# Minibinder variants against an EVE domain-containing protein

The target is an EVE domain-containing protein from Actinomycetes, possibly a single domain of it.

Target sequence: MTADPPLTRDSFRRVQPITTPRPMPQLPDRVWTDEDWDRIRRGYRSRDMDEKWNVFCEGDVLFMHRSWTGHGIYEASFARVPEGGRKIASAVVESDGKRYRSKGDEHDRLMLELVISAIVLGEPAADLRAGLRRLTGRASGKSDLPPGVVEHSALGLRSES

Starting binder, 63 residues: MSEDERLFDDVLDPAEREIVGEALRRARERGDEELYERARRGAQAGRYKEFRDELEEAARALQ

Folding the sequences together gives this model.
């Protein structure tokens, strides 16, 4: 059985590169396996307006864009590690406040890992999702939001149904 | 900044908020109160596909 070809920049209607890249001082520590990387580099396409991410790779660089606007939010460069697999060696985030407003370095690190885990790989990512709720809830001060609204709007659900 | 735009300030990017706000404004201008309330509740719940066409129209209008 052959896998579908990887998504590329040209697979999407809108791709607008990051205008003001800011190096991320905090990065995920996870080492992804070669099987993980094979899936990651194939990318991800949003299926409807409830999903927020389009993802593609060029070489060892992963690009994460909002599906609605095409705005690039994160770019992450992967590097092989001696024990096998790959980890993120560097990343940048959009710093143009008209496109993206960071909620802090830890939030961006968590978001970057969570998109890979929950959206691209389809993992449950329960601990990462809980972390998102804590960080977003504290930062916003909006404690009366319905459960899941923050996660759905910030992360976007992977469309299964 | 409209009241509706403030409701989404912490969960949407600024450009996404503008798109939602434009869709809601267009529904109100048409006098379609049922569409407006359904879209507003949908956006609060993070359920945007229920008014996808309105969001796409709004996105085109803002480009």
């Amino acid at each position: 059985m052959t896998a579908d070809p990887p998504l590329t920049r040209d697979s999407f209607r809108r791709v607008q590169p990051i205008t003001t890249p800011r190096p991320m001082p905090q990065l995920p520590d996870r080492v992804w396996t070669d099987e993980d990387w094979d899936r990651i580099r194939r990318g991800y396409r949003s299926r409807d307006m409830d999903e927020k991410w389009n993802v593609f790779c060029e070489g060892d660089v992963l690009f994460m864009h909002r599906s609605w606007t095409g705005h690039g939010i994160y770019e992450a460069s992967f590097a092989r590690v001696p024990e096998g697999g790959r980890k993120i060696a560097s990343a940048v985030v959009e710093s143009d406040g008209k496109r993206y407003r960071s909620k802090g370095d830890e939030h961006d690190r968590l978001m970057l890992e969570l998109v890979i885990s929950a959206i691209v790989l389809g993992e449950p990512a329960a601990d990462l999702r809980a972390g998102l709720r804590r960080l977003t809830g504290r930062a916003s001060g909006k404690s009366d939001l319905p459960p899941g609204v923050v996660e759905h709007s910030a992360l976007g659900l992977r469309s299964e149904s | 900044m409209s009241e509706d735009e403030r409701l989404f300030d912490d969960v949407l990017d600024p450009a996404e908020r503008e798109i939602v706000g434009e869709a809601l404004r267009r529904a109100r201008e048409r006098g379609d109160e049922e569409l407006y309330e359904r879209a507003r509740r949908g956006a609060q719940a993070g359920r945007y596909k229920e008014f996808r066409d309105e969001l796409e129209e709004a996105a085109r209008a803002l480009q």

The site on the target combines loops bearing Asp48, Met49, Asp50, Lys52 and Trp68, a strand bearing Arg66, a basic stretch from Lys98 to Lys103, and a helix around His152. All structures and binding effects here are computed predictions, not experimental measurements.

Each variant is made from the incumbent, the best design so far, and compared with it. Swapped residues always belong to the binder.

1. This variant has serine in place of Asp10 and proline in place of Asp13. Asp10 makes a backbone hydrogen bond to target Lys103, and Asp13 a salt bridge to target Arg66. With these swaps, the complex is predicted to be far less stable. No reliable binding arrangement emerges. Lost negative charge or a stiffened loop could be responsible, and the starting design stays.

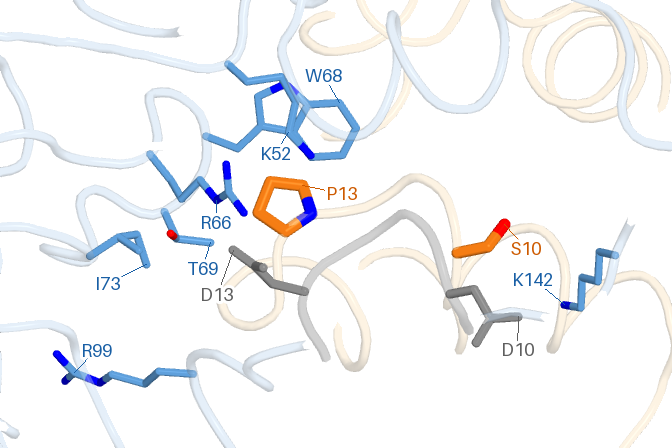
Serine in place of Asp10 and proline in place of Asp13, overlaid on the earlier pose near target Arg66 and Lys142, with old side chains gray, new ones orange and target residues blue. These views use one predicted model apiece and draw its polar contacts as dashes; only those that persist from model to model count as bonds in the text.

2. Arginine goes in place of Ala59, a helix 4 residue with no lasting target contact. The predicted effect on binding is strongly favorable. Arg59 reaches target Met49 and Trp68, while binder Ile19 also settles against that tryptophan. The long side chain probably covers nonpolar surface that alanine cannot reach. This variant becomes the incumbent.

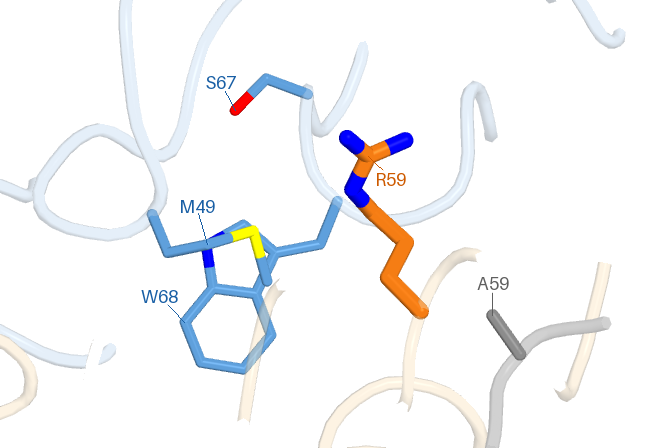
Arginine in place of Ala59, with target Met49, Ser67 and Trp68.

3. Asparagine goes in place of Glu16, which projects from helix 2 to form salt bridges with target Lys52 and Arg66 and rest against Trp68. Predicted affinity comes out far behind the incumbent's. The binder cannot be placed with confidence, plausibly because a shorter, neutral side chain cannot pair with those positive charges. Glu16 stays.

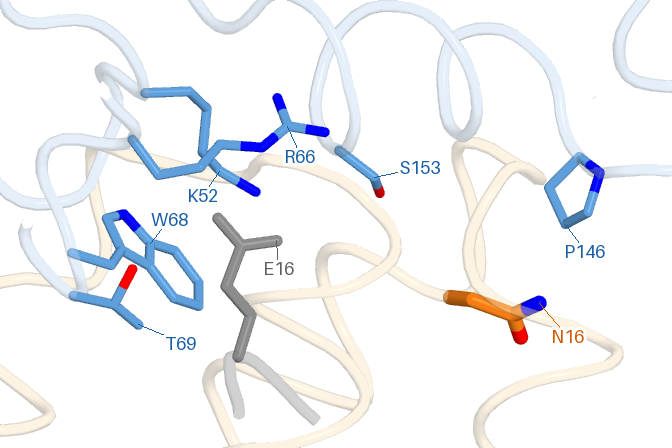
Asparagine in place of Glu16, overlaid on the earlier pose near target Lys52, Arg66 and Trp68.

4. Next come serine in place of Pro14, which touches target Lys98, and leucine in place of the salt-bridging Glu16. The variant is expected to bind far worse than the incumbent and is dropped. Its position on the target is again uncertain. Losing the carboxylate is a likely cause, though removing proline from the start of helix 2 may contribute.

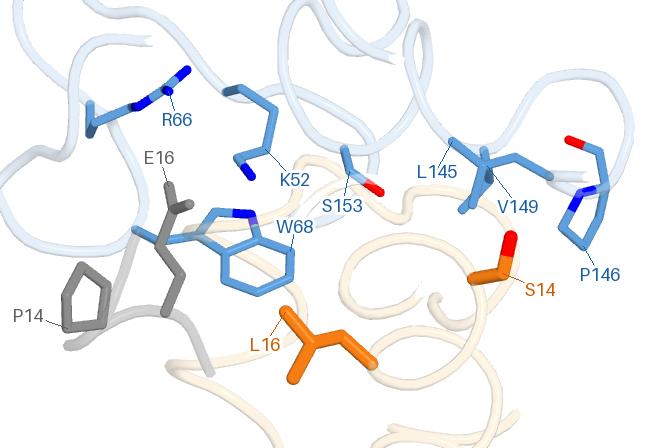
Serine in place of Pro14 and leucine in place of Glu16, overlaid on the earlier pose near target Lys52, Arg66 and Trp68.

5. Proline goes in place of Glu34, a helix 3 residue away from the interface. The modelled complex is about as stable as before. Proline makes no lasting target contact either, and although it often disrupts helices, it seems tolerated here. The incumbent stands.

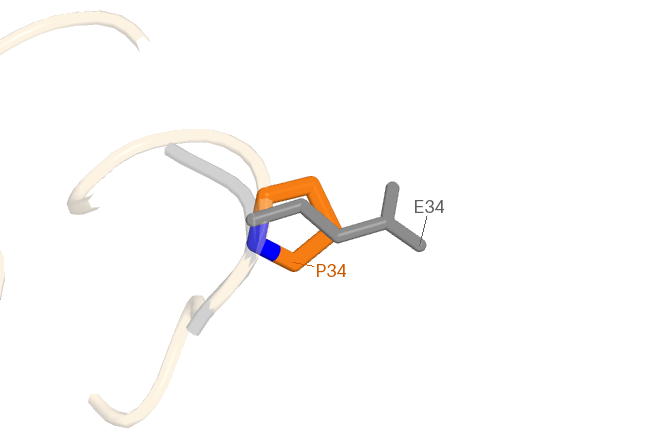
Proline in place of Glu34, with no target residue near enough to draw.

6. Serine goes in place of Gly46, a loop residue with a backbone hydrogen bond to target His152. The computed effect on binding is unfavorable. Ser46 leans on His152 and hydrogen-bonds to target Ser153, but binder Tyr48 loses its contact with Ser153. Even a small side chain may crowd this loop, and glycine stays.

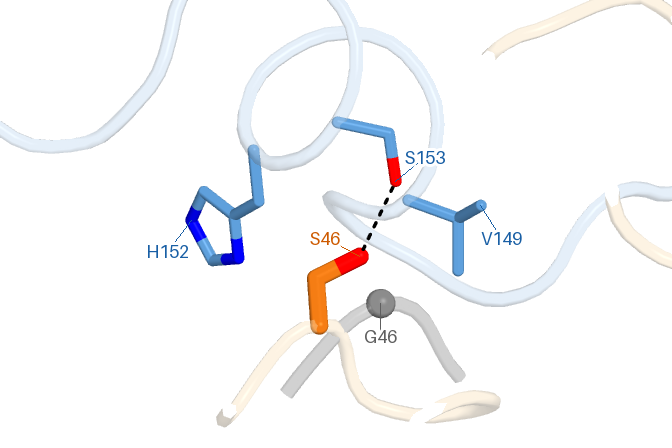
Serine in place of Gly46, with target Val149, His152 and Ser153.

7. This variant has arginine in place of Gln44 and glutamate in place of Arg52. Gln44, in helix 3, grazes target Pro146 and Val149; Arg52, in helix 4, touches target Met49 and forms salt bridges with Asp48 and Asp50. Predicted affinity comes out ahead, and both swaps carry forward. Arg44 remains peripheral, while Glu52 lies against Asp48 and Met49 without the salt bridges. Those contacts do not explain the gain. It may arise elsewhere, as binder Asp9 gains a salt bridge to target Arg101 and binder Val11 meets target Val149.

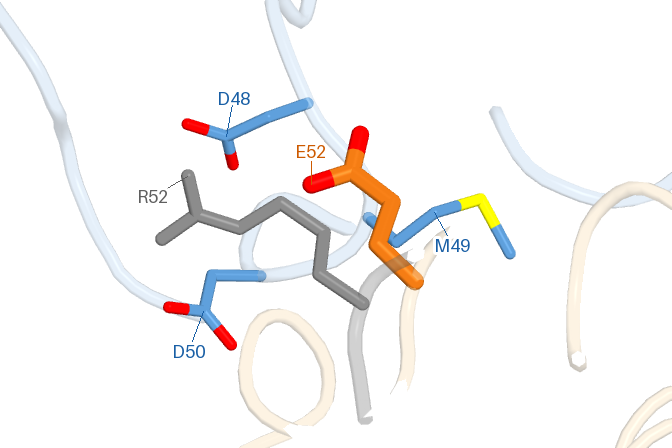
Glutamate in place of Arg52, with target Asp48, Met49 and Asp50.

8. Serine in place of Gly46 returns, in an incumbent whose glycine only skims target Asp50, Val149, His152 and Ser153. The variant is predicted to bind worse and is set aside. Ser46 presses against the target helix, while binder Leu7, Asp9 and Val11 lose contacts. The added bulk may nudge helix 1 out of position.

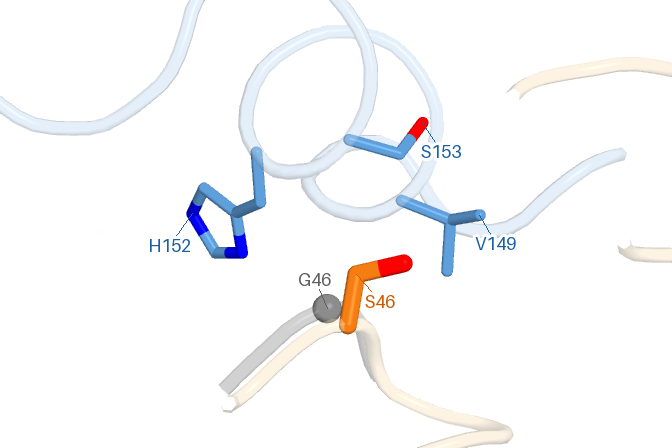
Serine in place of Gly46, beside target Val149, His152 and Ser153.

9. Asparagine goes in place of Asp10, and tyrosine in place of Glu52. Asp10, in helix 1, now touches target Ser140 and pairs with Lys142, besides its backbone bond to Lys103; Glu52 contacts target Asp48 and Met49. The complex is expected to be far less stable, so neither swap is kept. The new residues preserve these contacts except the Lys142 salt bridge, and binder Asp9 loses its bridge to target Arg101. Either weaker charge pairing or tyrosine's bulk could be responsible.

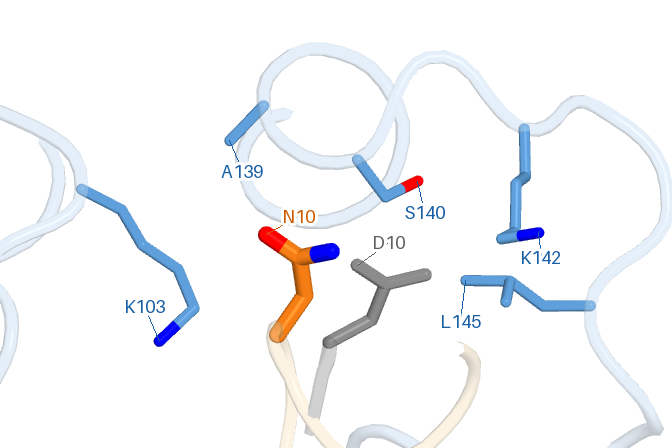
Asparagine in place of Asp10, with target Lys103, Ser140 and Lys142.

10. Here isoleucine stands in place of Glu16, the partner of target Lys52 and Arg66, and methionine in place of Arg44, which brushes target Pro146 and Val149. The predicted effect on binding is strongly unfavorable. Ile16 still touches target Trp68 but forms no salt bridges, and Met44 only grazes Val149. Together with the asparagine and leucine variants, this suggests that position 16 needs its charge. The incumbent stays.

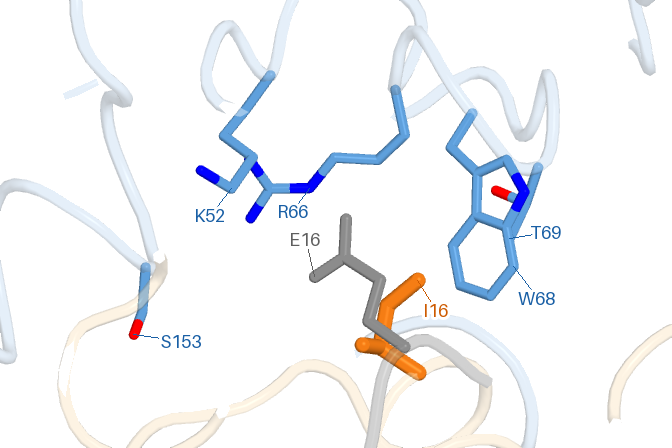
Isoleucine in place of Glu16, with target Lys52, Arg66 and Trp68.

11. Threonine goes in place of Ala45, which has a backbone hydrogen bond to target His152, and isoleucine in place of Leu55, which rests on target Met49 and Trp68. Computed affinity comes out behind, and the variant is dropped. Both positions keep their contacts, but binder Asp9, Val11 and Asp13 lose some of theirs. Both new side chains branch near the backbone, which may suit helices 3 and 4 poorly.

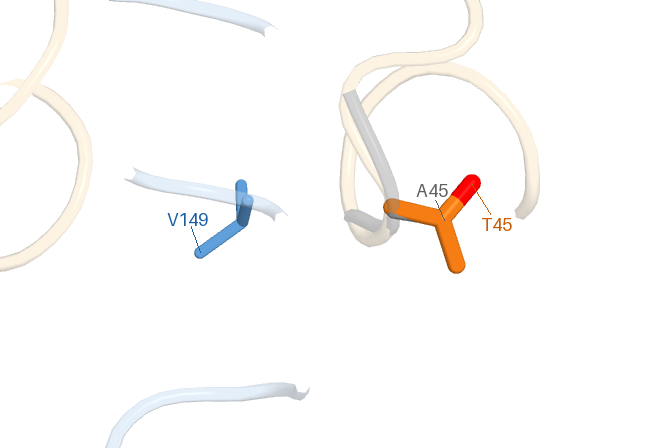
Threonine in place of Ala45, with target Val149.

12. This variant has tryptophan in place of Asp9, the salt-bridge partner of target Arg101, and asparagine in place of Arg47, a loop residue skimming target Asp50 and His152. It is predicted to bind far worse and is not kept. Trp9 finds no stable contact, and Asn47 only brushes target Asp50 and Leu157. The whole binder shifts, and its Asp10 loses contact with target Lys103 and Ser140. Disruption around helix 1 is plausible, though the swaps cannot be separated.

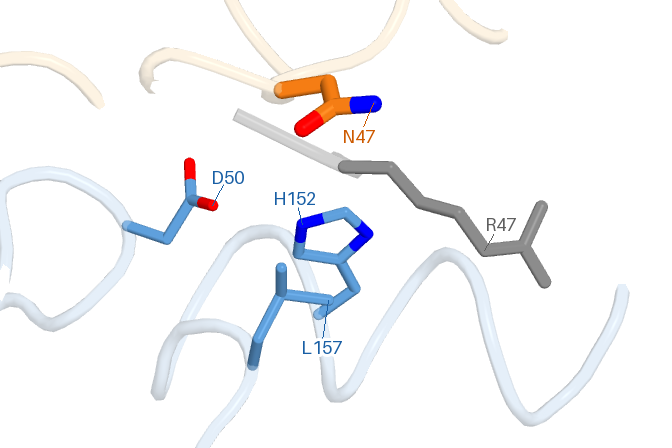
Asparagine in place of Arg47, with target Asp50, His152 and Leu157.

13. Alanine goes in place of Asp10, which contacts target Lys103, Ser140 and Lys142, and arginine in place of Glu56, which just reaches target Met49 from helix 4. The complex is predicted to be more stable, making this the incumbent. Ala10 touches the target only lightly, so the Lys142 salt bridge appears dispensable here. Arg56 lies against Met49, binder Ile19 meets target Trp68, and binder Tyr48 meets target Lys52. Better coverage of this patch may explain the gain, but neither swap is tested alone.

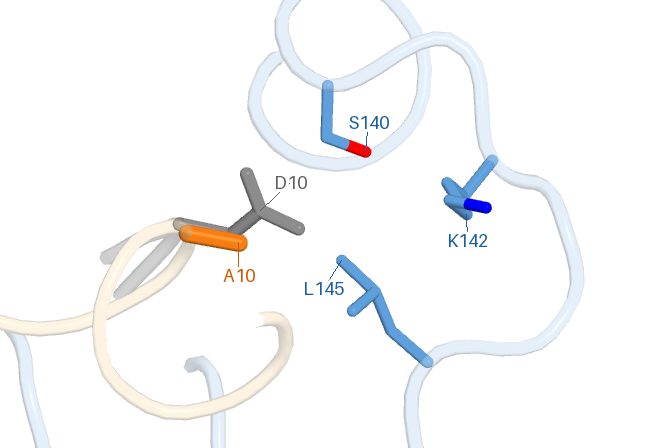
Alanine in place of Asp10, with target Ser140, Lys142 and Leu145.

14. Leucine goes in place of Arg47, which now rests against target Leu157. The computed effect on binding is roughly neutral. Leu47 makes only glancing contact with target Asp50, His152 and Leu157, suggesting that arginine's charge adds little here. The incumbent is retained.

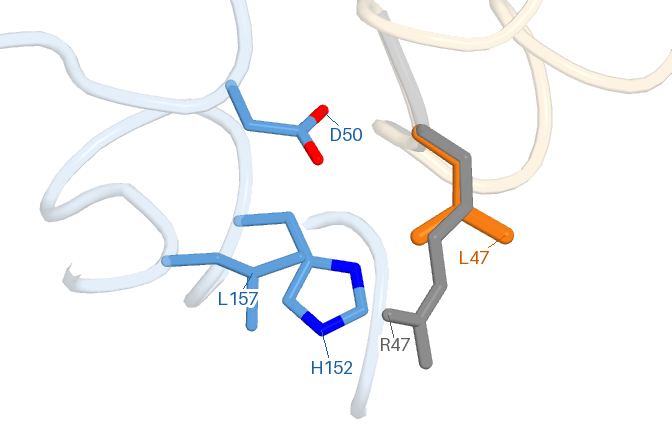
Leucine in place of Arg47, with target Asp50, His152 and Leu157.

15. Glutamate goes in place of Ala10, which sits loosely by target Lys103 and Ser140, and arginine in place of Leu55, which contacts target Met49 and Trp68. Predicted affinity falls far behind, and neither swap is kept. Glu10 regains the Lys103 backbone bond and the Ser140 contact. Arg55 keeps leucine's partners, but binder Arg56 loses Met49. A charge at position 55 may be costly to bury and may repel the neighboring arginines, though Glu10 could also contribute.

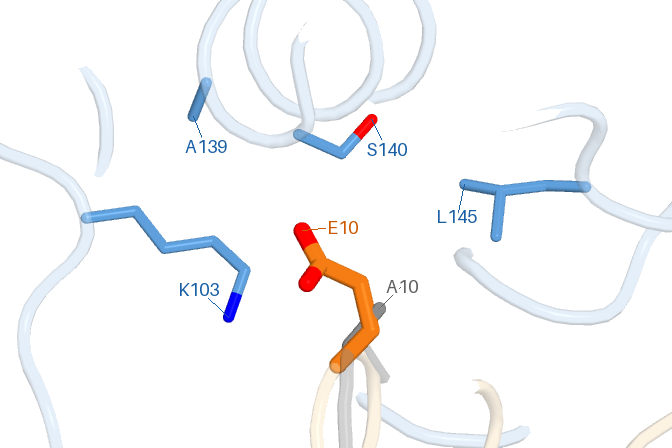
Glutamate in place of Ala10, with target Lys103, Ser140 and Leu145.

16. Phenylalanine goes in place of Ile19, which meets target Trp68 from helix 2, and threonine in place of Gly46, which skims target Asp50, Val149 and His152. The variant is expected to bind far worse and is dropped. Phe19 touches target Trp68 and Thr69, while Thr46 contacts Val149 and hydrogen-bonds to His152. Binder Ala45, however, loses its backbone bond to His152. Crowding at position 46 would fit the serine variants, although phenylalanine's share is unknown.

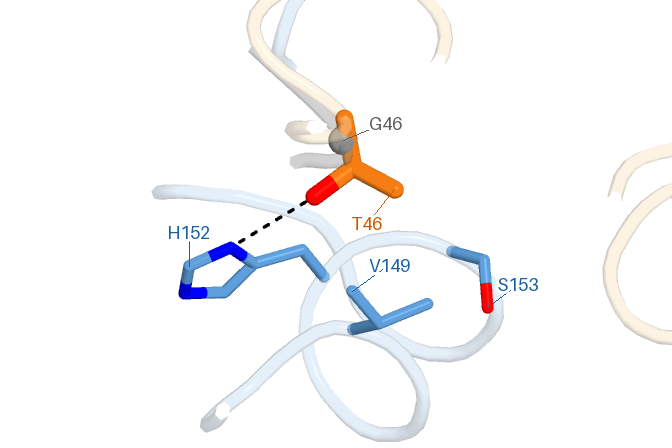
Threonine in place of Gly46, with target Val149, His152 and Ser153.

The best design overall is variant 13, which carries Ala10, Arg44, Glu52, Arg56 and Arg59. It is predicted to bind far better than the start, with a confidently modelled interface.

Final sequence: MSEDERLFDAVLDPAEREIVGEALRRARERGDEELYERARRGARAGRYKEFEDELREARRALQ

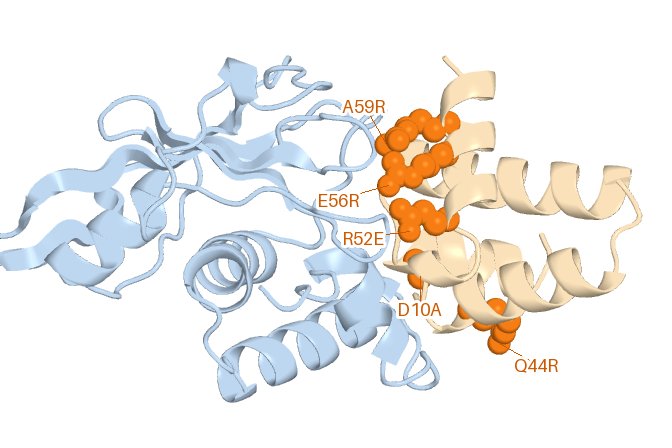
The final complex, with the target pale blue, the binder pale orange and side chains that differ from the start as orange spheres.

The predictions favor a binder that offers Glu16 to target Lys52 and Arg66, with binder Asp13 also pairing with Arg66. They favor covering the target's Met49 and Trp68 patch with nonpolar or aromatic side chains at binder positions 19, 20, 48 and 55, extended by arginine at 59 and possibly 56. Glycine is preferred at binder position 46, where the neighboring backbone hydrogen-bonds to target His152 and Asp50. Binder positions 34 and 47 each tolerate a very different side chain.

The predictions argue against a neutral residue at 16, added bulk at 46 and, less certainly, charge or branching near the backbone at 55. They also favor judging the interface as a whole, since a new hydrogen bond can accompany weaker predicted binding, and a lost salt bridge can accompany stronger.